The starting design was a 118-residue nanobody that sat against a phospholipase from Bacillales, using its framework as well as its CDR loops.

Target sequence: MATSEERGLPSCIFPGYKYCGPNCSGPGAPTNSVDNCCRKHDHCLERGGSPCKCDTNFINCLRSKMDPHTLMGRQAALMYGFMKMRIMRTCGGSNSSQNEKRRFW

Starting nanobody: EVQLVESGGGLVQPGGSLRLSCAASGFVAKMIMISWVRQAPGKGLEWIGRIIHAHLDNYNPSLQSLVTISRDNSKNTLYLQMNSLRAEDTATYYCARDYSERGSEGYWGQGTTVTVSS

Backbone model:
């Protein structure tokens, strides 16, 4: 049915971002340094990195970009807060398999 | 104690409307940027929009014609009005406090589930 008119189609979490979210993998240069954190996370998983390690690296990248005075810094903080909850699952032994009740990124 | 509690989710027919609430406590919501975010089953997060003070700051362009974010400061509560709902709007809807001071990461509510039946 209508594809370009449907809302909620797979896209990046934030408008203008290229790498943050499922089916959100470019092309081209990341929009900003927070988007580059997402690109690095995508690359980590593509190279067979463990979800725990990839998520940990991602969280550390986001933490360094958080800034309440800029849009990019606030976007980083929103994702950081969410990923802190997710990492308890991917690193806490419940694993990152599709058996989890929640799937993020 | 900072809390955000979403409510108003439920079952709605396609084409229907629904207003979600986000009750804030432990801080003055009008002084803080608050975002609405949703997650459809099996999908990633999708940012809907944010509001600061009494004015809308930014919407996701793909959703801006379908949603309105507003605030009732006397109740320290934010609202997400959704119209013309479709099956793809089925999701858990969260409100989240943006980073507003050093050491405070975004706080997320537990979410409220909207199901658009068809």
């Amino acid at each position: 049915m209508a594809t370009s008119e449907e809302r909620g189609l797979p896209s990046c979490i934030f408008p203008g971002y290229k790498y943050c979210g499922p089916n959100c993998s470019g092309p081209g240069a990341p929009t900003n340094s927070v988007d580059n954190c997402c690109r690095k996370h995508d690359h980590c998983l593509e190279r067979g990195g463990s979800p725990c390690k990839c998520d940990t690296n991602f969280i550390n990248c986001l933490r360094s970009k958080m800034d309440p005075h800029t849009l990019m810094g606030r976007q980083a903080a929103l994702m950081y807060g969410f990923m802190k909850m997710r990492i308890m699952r991917t690193c806490g032994g419940s694993n990152s398999s599709q058996n989890e009740k929640r799937r993020f990124w | 104690e900072v809390q955000l509690v979403e409510s108003g989710g439920g079952l709605v027919q396609p084409g229907g409307s629904l207003r979600l609430s986000c009750a804030a406590s432990g801080f003055v919501a009008k002084m803080i940027m608050i975002s609405w975010v949703r997650q459809a089953p099996g999908k990633g997060l999708e940012w809907i929009g944010r509001i600061i003070h009494a004015h809308l700051d930014n919407y996701n362009p793909s959703l801006q014609s379908l949603v309105t974010i507003s605030r009732d400061n006397s109740k320290n509560t934010l609202y997400l009005q959704m119209n013309s709902l479709r099956a793809e709007d089925t999701a858990t809807y969260y409100c989240a406090r943006d980073y507003s001071e050093r050491g405070s990461e975004g706080y997320w509510g537990q979410g409220t589930t909207v199901t658009v039946s068809s």

Residues are numbered sequentially along each chain, not by an antibody scheme. The binder's framework residues L45, W47, N60 and P61 covered the target's I13–P15 loop, while its D89 and nearby residues surrounded target R7. Along a target helix, binder M33 and R50 lay by R74, Y99 by A77, E105 by Y80, and W108 by L78 and F82.

All structures and binding effects were computed, not measured. Each candidate carried one swap and was compared with the reference, the best design up to that point.

Incorporating M33D was predicted to boost affinity greatly. In CDR1, methionine had simply rested against target R74, whereas aspartate formed a salt bridge with it. With binder R50 also near that arginine, a negative charge probably suited this positive patch. Binder S35 gained contact with target L78, and binder L45 with target W105. This candidate became the reference.

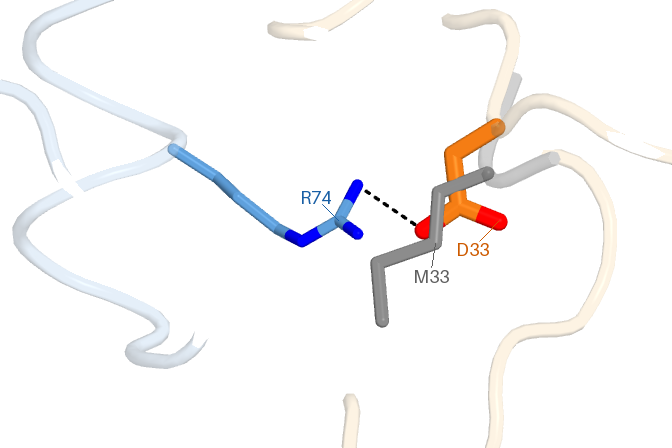
M33D beside target R74, with the old side chain in gray, the new one in orange and the target in blue. Each close-up shows one of several predicted models, with close polar atoms joined by dashes; some don't hold up in repeat predictions, and the text doesn't count them.

With S35W, predicted binding suffered. The CDR1 serine had touched target L78; tryptophan reached F14 and P15 too, and the pose shifted. New interactions appeared, including a salt bridge from binder D98 to target R74, but binder W47 lost its backbone hydrogen bond to target I13, and binder P61 left target P15. Disturbing the framework's hold apparently outweighed the gains.

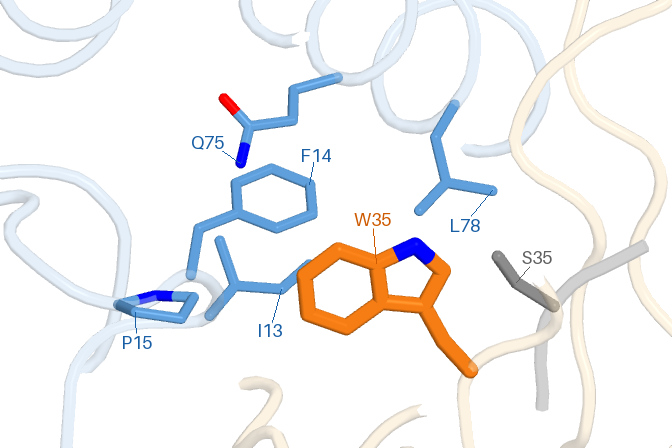
S35W with target I13, F14, P15, Q75 and L78.

What E105F did, basically, was reduce modelled binding sharply. The CDR3 glutamate had lain against target Y80, but the phenylalanine candidate could not be placed reliably. An aromatic neighbour was evidently not enough to make an aromatic side chain fit.

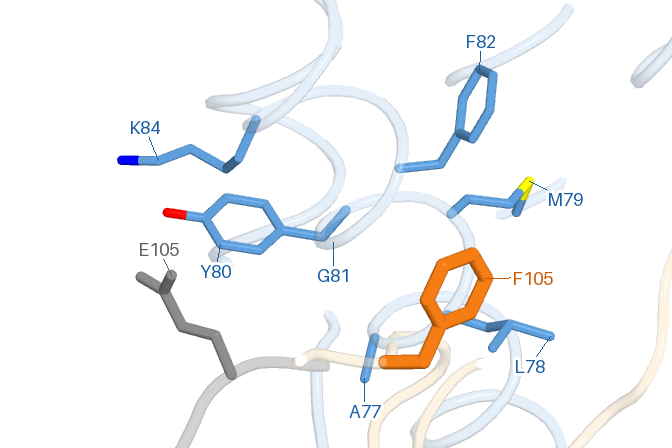
E105F laid onto the reference pose, beside target A77–F82 and K84.

For Y99W, the predicted verdict was a roughly equivalent binder. Tryptophan met target M66, P68 and A77 just as the CDR3 tyrosine had, suggesting that either ring could cover this surface. The contacts of binder S35 and L45 with target L78 and W105, respectively, lapsed, and the swap was not kept.

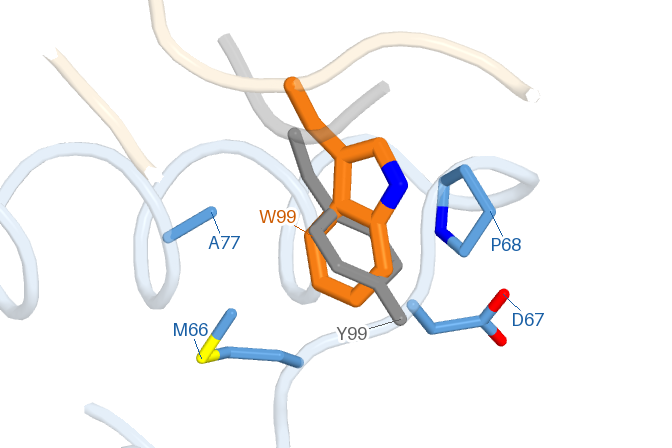
Y99W with target M66, D67, P68 and A77.

The D33L candidate was expected to bind far less strongly than the reference. Leucine is branched like aspartate but cannot form a salt bridge with target R74, and no dependable pose emerged. This pointed to charge as the useful property at position 33.

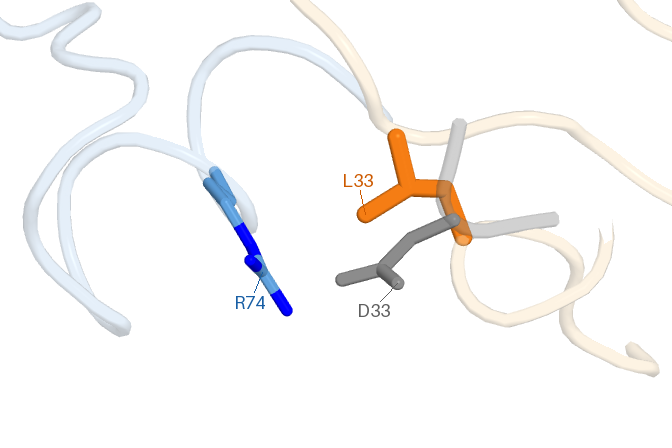
D33L beside target R74.

Incorporating D98V was predicted to reduce affinity severely. The CDR3 aspartate had only grazed target R74 and L78, yet with valine the binder's placement became uncertain. Such faint contacts did not explain the loss; valine's branching close to the backbone may have disturbed the loop.

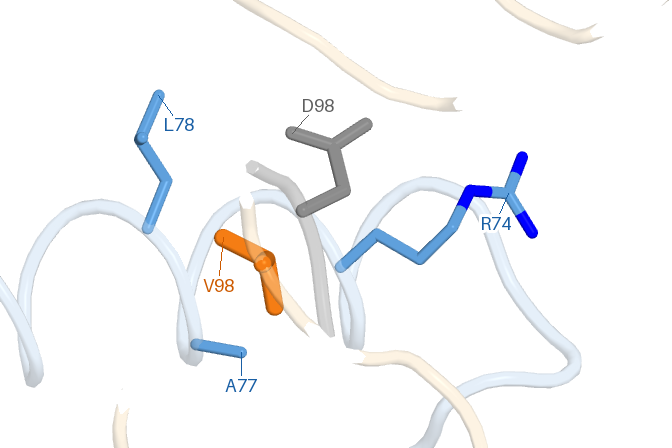
D98V with target R74, A77 and L78.

With D98P, predicted binding improved. Proline settled against target A77, replacing aspartate's glancing contacts with R74 and L78, while binder S35 eased away from target L78. Since valine had also removed the charge, the benefit more likely came from proline's ring restricting the shape of CDR3. The reference now carried M33D/D98P.

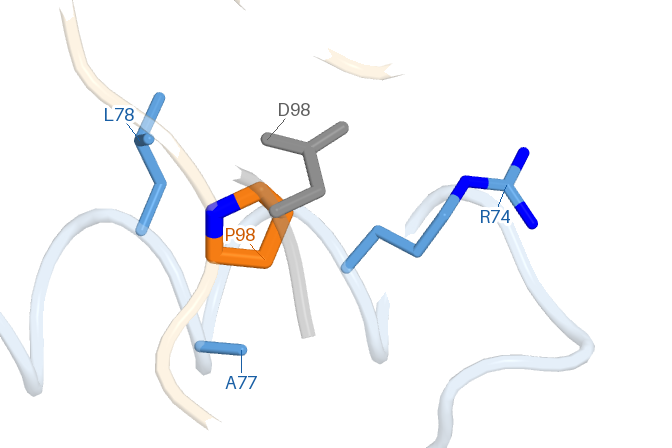
D98P with target R74, A77 and L78.

What R50L did was cut computed binding drastically. The CDR2 arginine had stood close to target R74, an apparent repulsion, but leucine left the binder without a convincing pose. The contacts did not account for this. Perhaps R50 supported the binder's own structure in a way that outweighed the like-charge penalty.

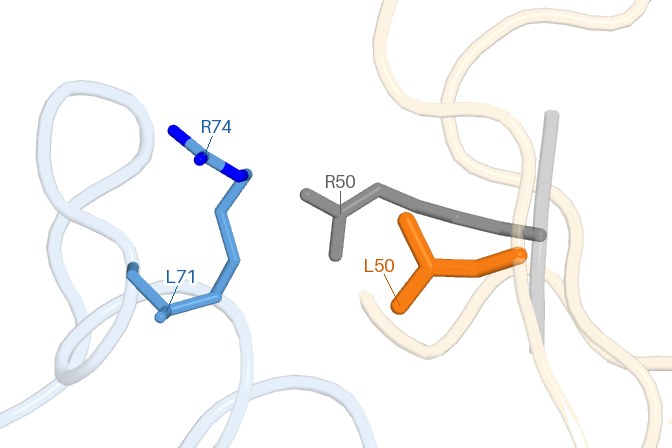
R50L laid onto the reference pose, near target L71 and R74.

For Y99M, the predicted verdict was a badly impaired binder. In the current reference, the tyrosine touched target M66, A77, Y80 and K84 and shared a backbone hydrogen bond with A77. Methionine met M66, P68 and A77, but lacked that bond and the reach to Y80 and K84. Binder E105 gained a salt bridge to target R63 and contact with Y80, without making up the difference. Given the tryptophan result, a broad aromatic ring seemed to matter here.

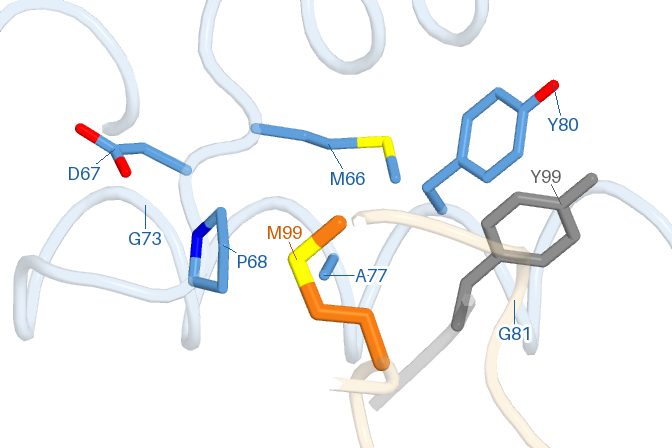
Y99M with target residues including M66, P68, A77 and Y80.

The Y107G candidate was expected to bind about as strongly as the reference. This CDR3 tyrosine had merely brushed target G81, and glycine made no lasting contact, so the ring appeared dispensable. Binder L45 picked up target F104, while binder Y99 stopped resting on target A77. The reference stayed unchanged.

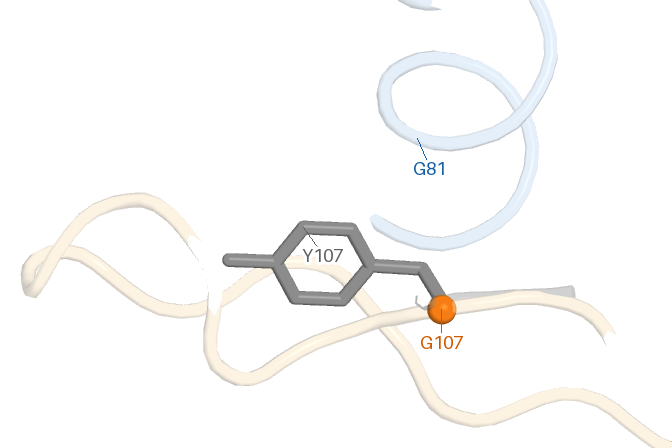
Y107G beside target G81.

Incorporating D33R was predicted to lower affinity steeply. It replaced the salt-bridge partner of target R74 with another positive charge, and the complex could not be modelled with confidence. Repulsion may have contributed, although leucine had already suggested that losing the acid was enough.

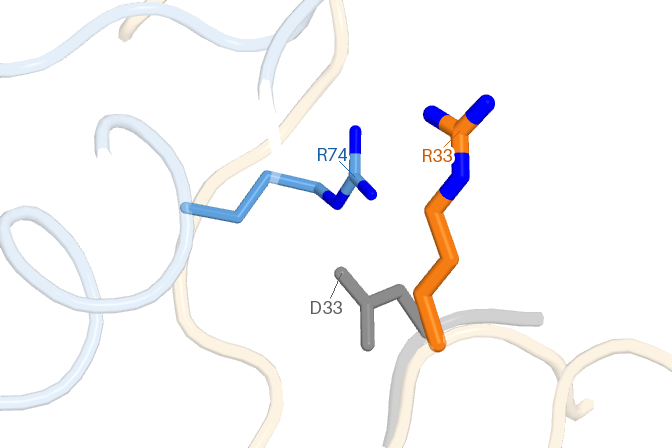
D33R laid onto the reference pose, beside target R74.

With S35L, modelled binding suffered heavily. Serine made only marginal contact with target L78, and the leucine candidate found no reliable placement. A leucine facing a leucine can be favorable, but here, as with tryptophan, there may have been too little room.

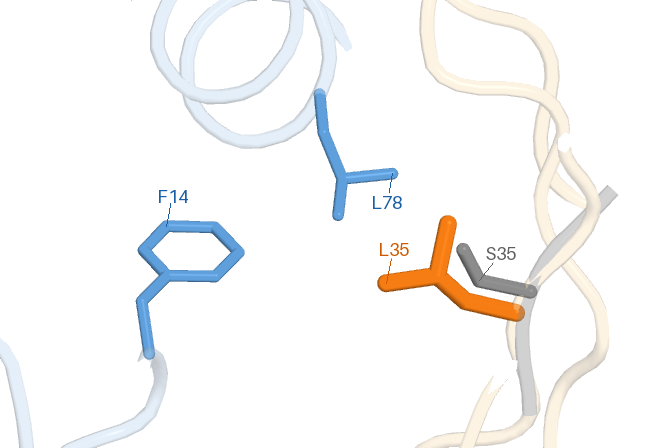
S35L with target F14 and L78.

What R97S did, basically, was leave predicted binding as it was. At the base of CDR3, arginine and serine alike only skimmed target L78. Nearby contacts rearranged: binder P98 and Y99 drew back from target A77, and Y99 from target M66, while binder E105 met target Y80 and binder G106 formed a backbone hydrogen bond with target A77. These changes may have cancelled out, and the swap was not carried forward.

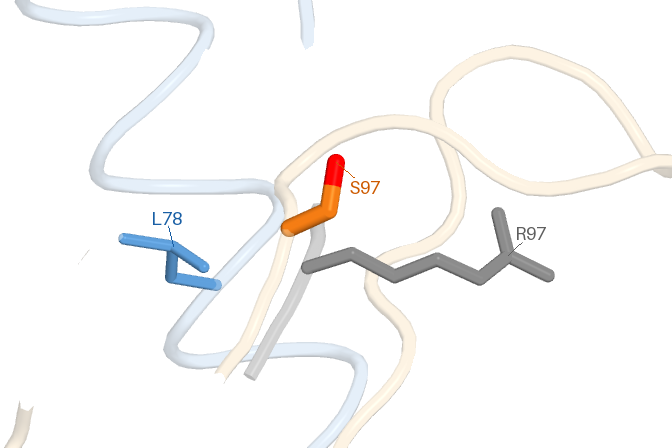
R97S beside target L78.

For P98W, the computed verdict was a much poorer binder. Proline had fitted against target A77, whereas tryptophan yielded no trustworthy pose. The swap both released the backbone constraint and put a bulky ring next to the target helix, and either could have been responsible.

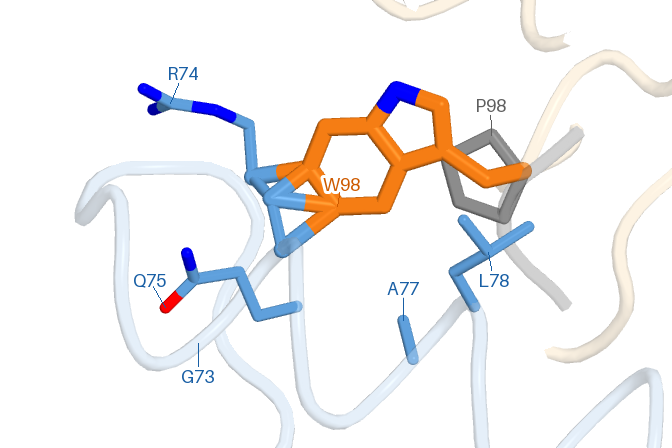
P98W with target G73, R74, Q75, A77 and L78.

The P98L candidate was expected to bind far less strongly than the reference. Leucine kept proline's contact with target A77 and added R74, though binder E88 lost touch with target G8. Hydrophobic contact at position 98 thus seemed insufficient, strengthening the inference that proline acted through loop shape.

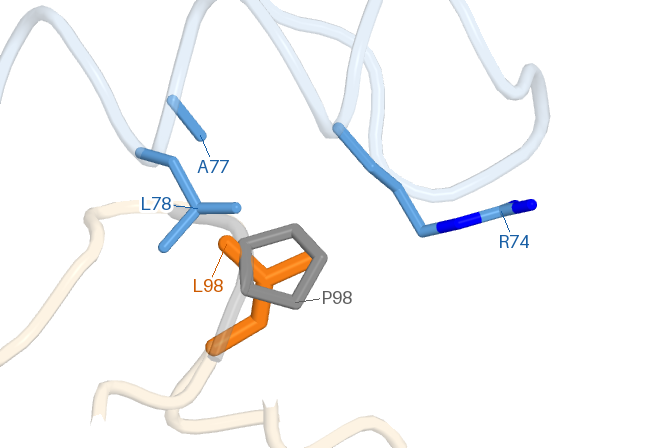
P98L with target R74, A77 and L78.

Incorporating S35A was predicted to reduce affinity greatly. Serine had scarcely reached target L78, yet removing just its hydroxyl left the pose unresolved. Crowding could not explain this result. The hydroxyl may have made a hydrogen bond within the nanobody, which alanine, leucine and tryptophan would all have disrupted.

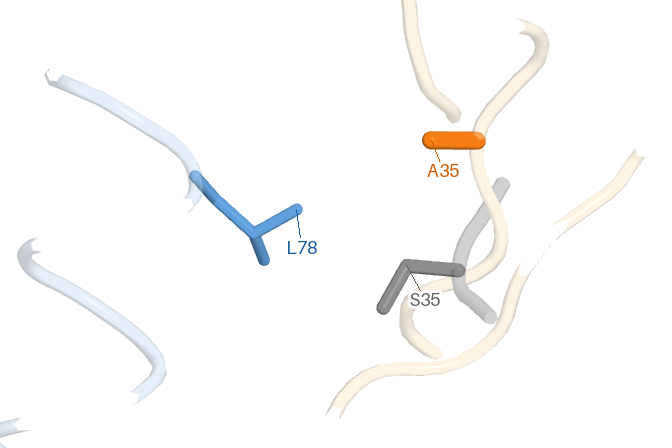
S35A beside target L78.

With A96I, predicted binding fell a long way. The alanine at the start of CDR3 had lain just within reach of target L78, and isoleucine gave no credible arrangement of the complex. The larger, branched side chain may have crowded the base of the loop.

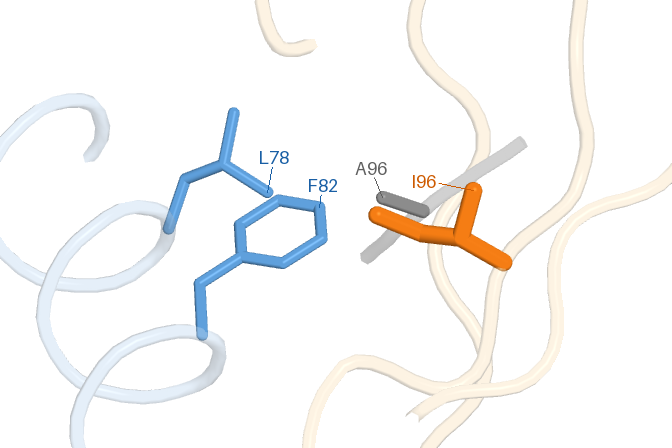
A96I with target L78 and F82.

The best design overall was M33D/D98P. It was predicted to bind far better than the start, with moderate confidence in the modelled interface.

Final nanobody: EVQLVESGGGLVQPGGSLRLSCAASGFVAKMIDISWVRQAPGKGLEWIGRIIHAHLDNYNPSLQSLVTISRDNSKNTLYLQMNSLRAEDTATYYCARPYSERGSEGYWGQGTTVTVSS

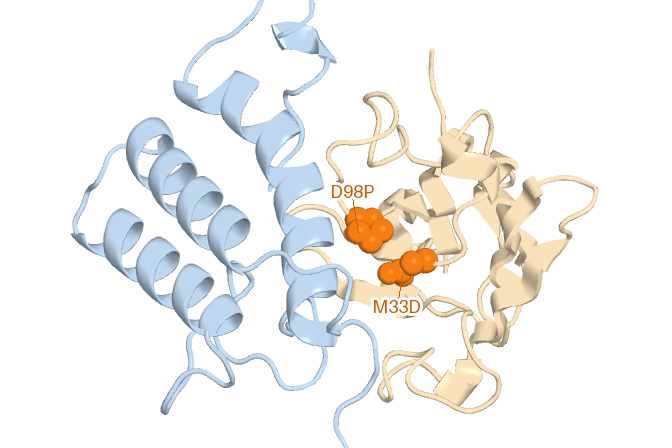
The final complex, with the target in pale blue, the binder in pale orange and the M33D/D98P side chains as orange spheres.

Against this target, the predictions favor an aspartate at binder position 33 to pair with target R74, a proline at 98 beside target A77, and an aromatic residue at 99 to cover the surface around target M66 and A77. The framework supplied much of the remaining interface: hydrophobic L45 and W47, with N60 and P61, along target I13–P15; W108 at target L78 and F82; and acidic D89 against target R7. Those positions were never swapped, so the case for them rests on modelled contacts alone.

The predictions also favor keeping binder S35, R50, A96 and E105, even where their contacts looked slight or unfavorable, whereas R97 and Y107 each tolerated a smaller residue. They argue against a hydrophobic or positive side chain at 33, a flexible chain in place of the ring at 99, and hydrophobic bulk at 35, 96, 98 or 105.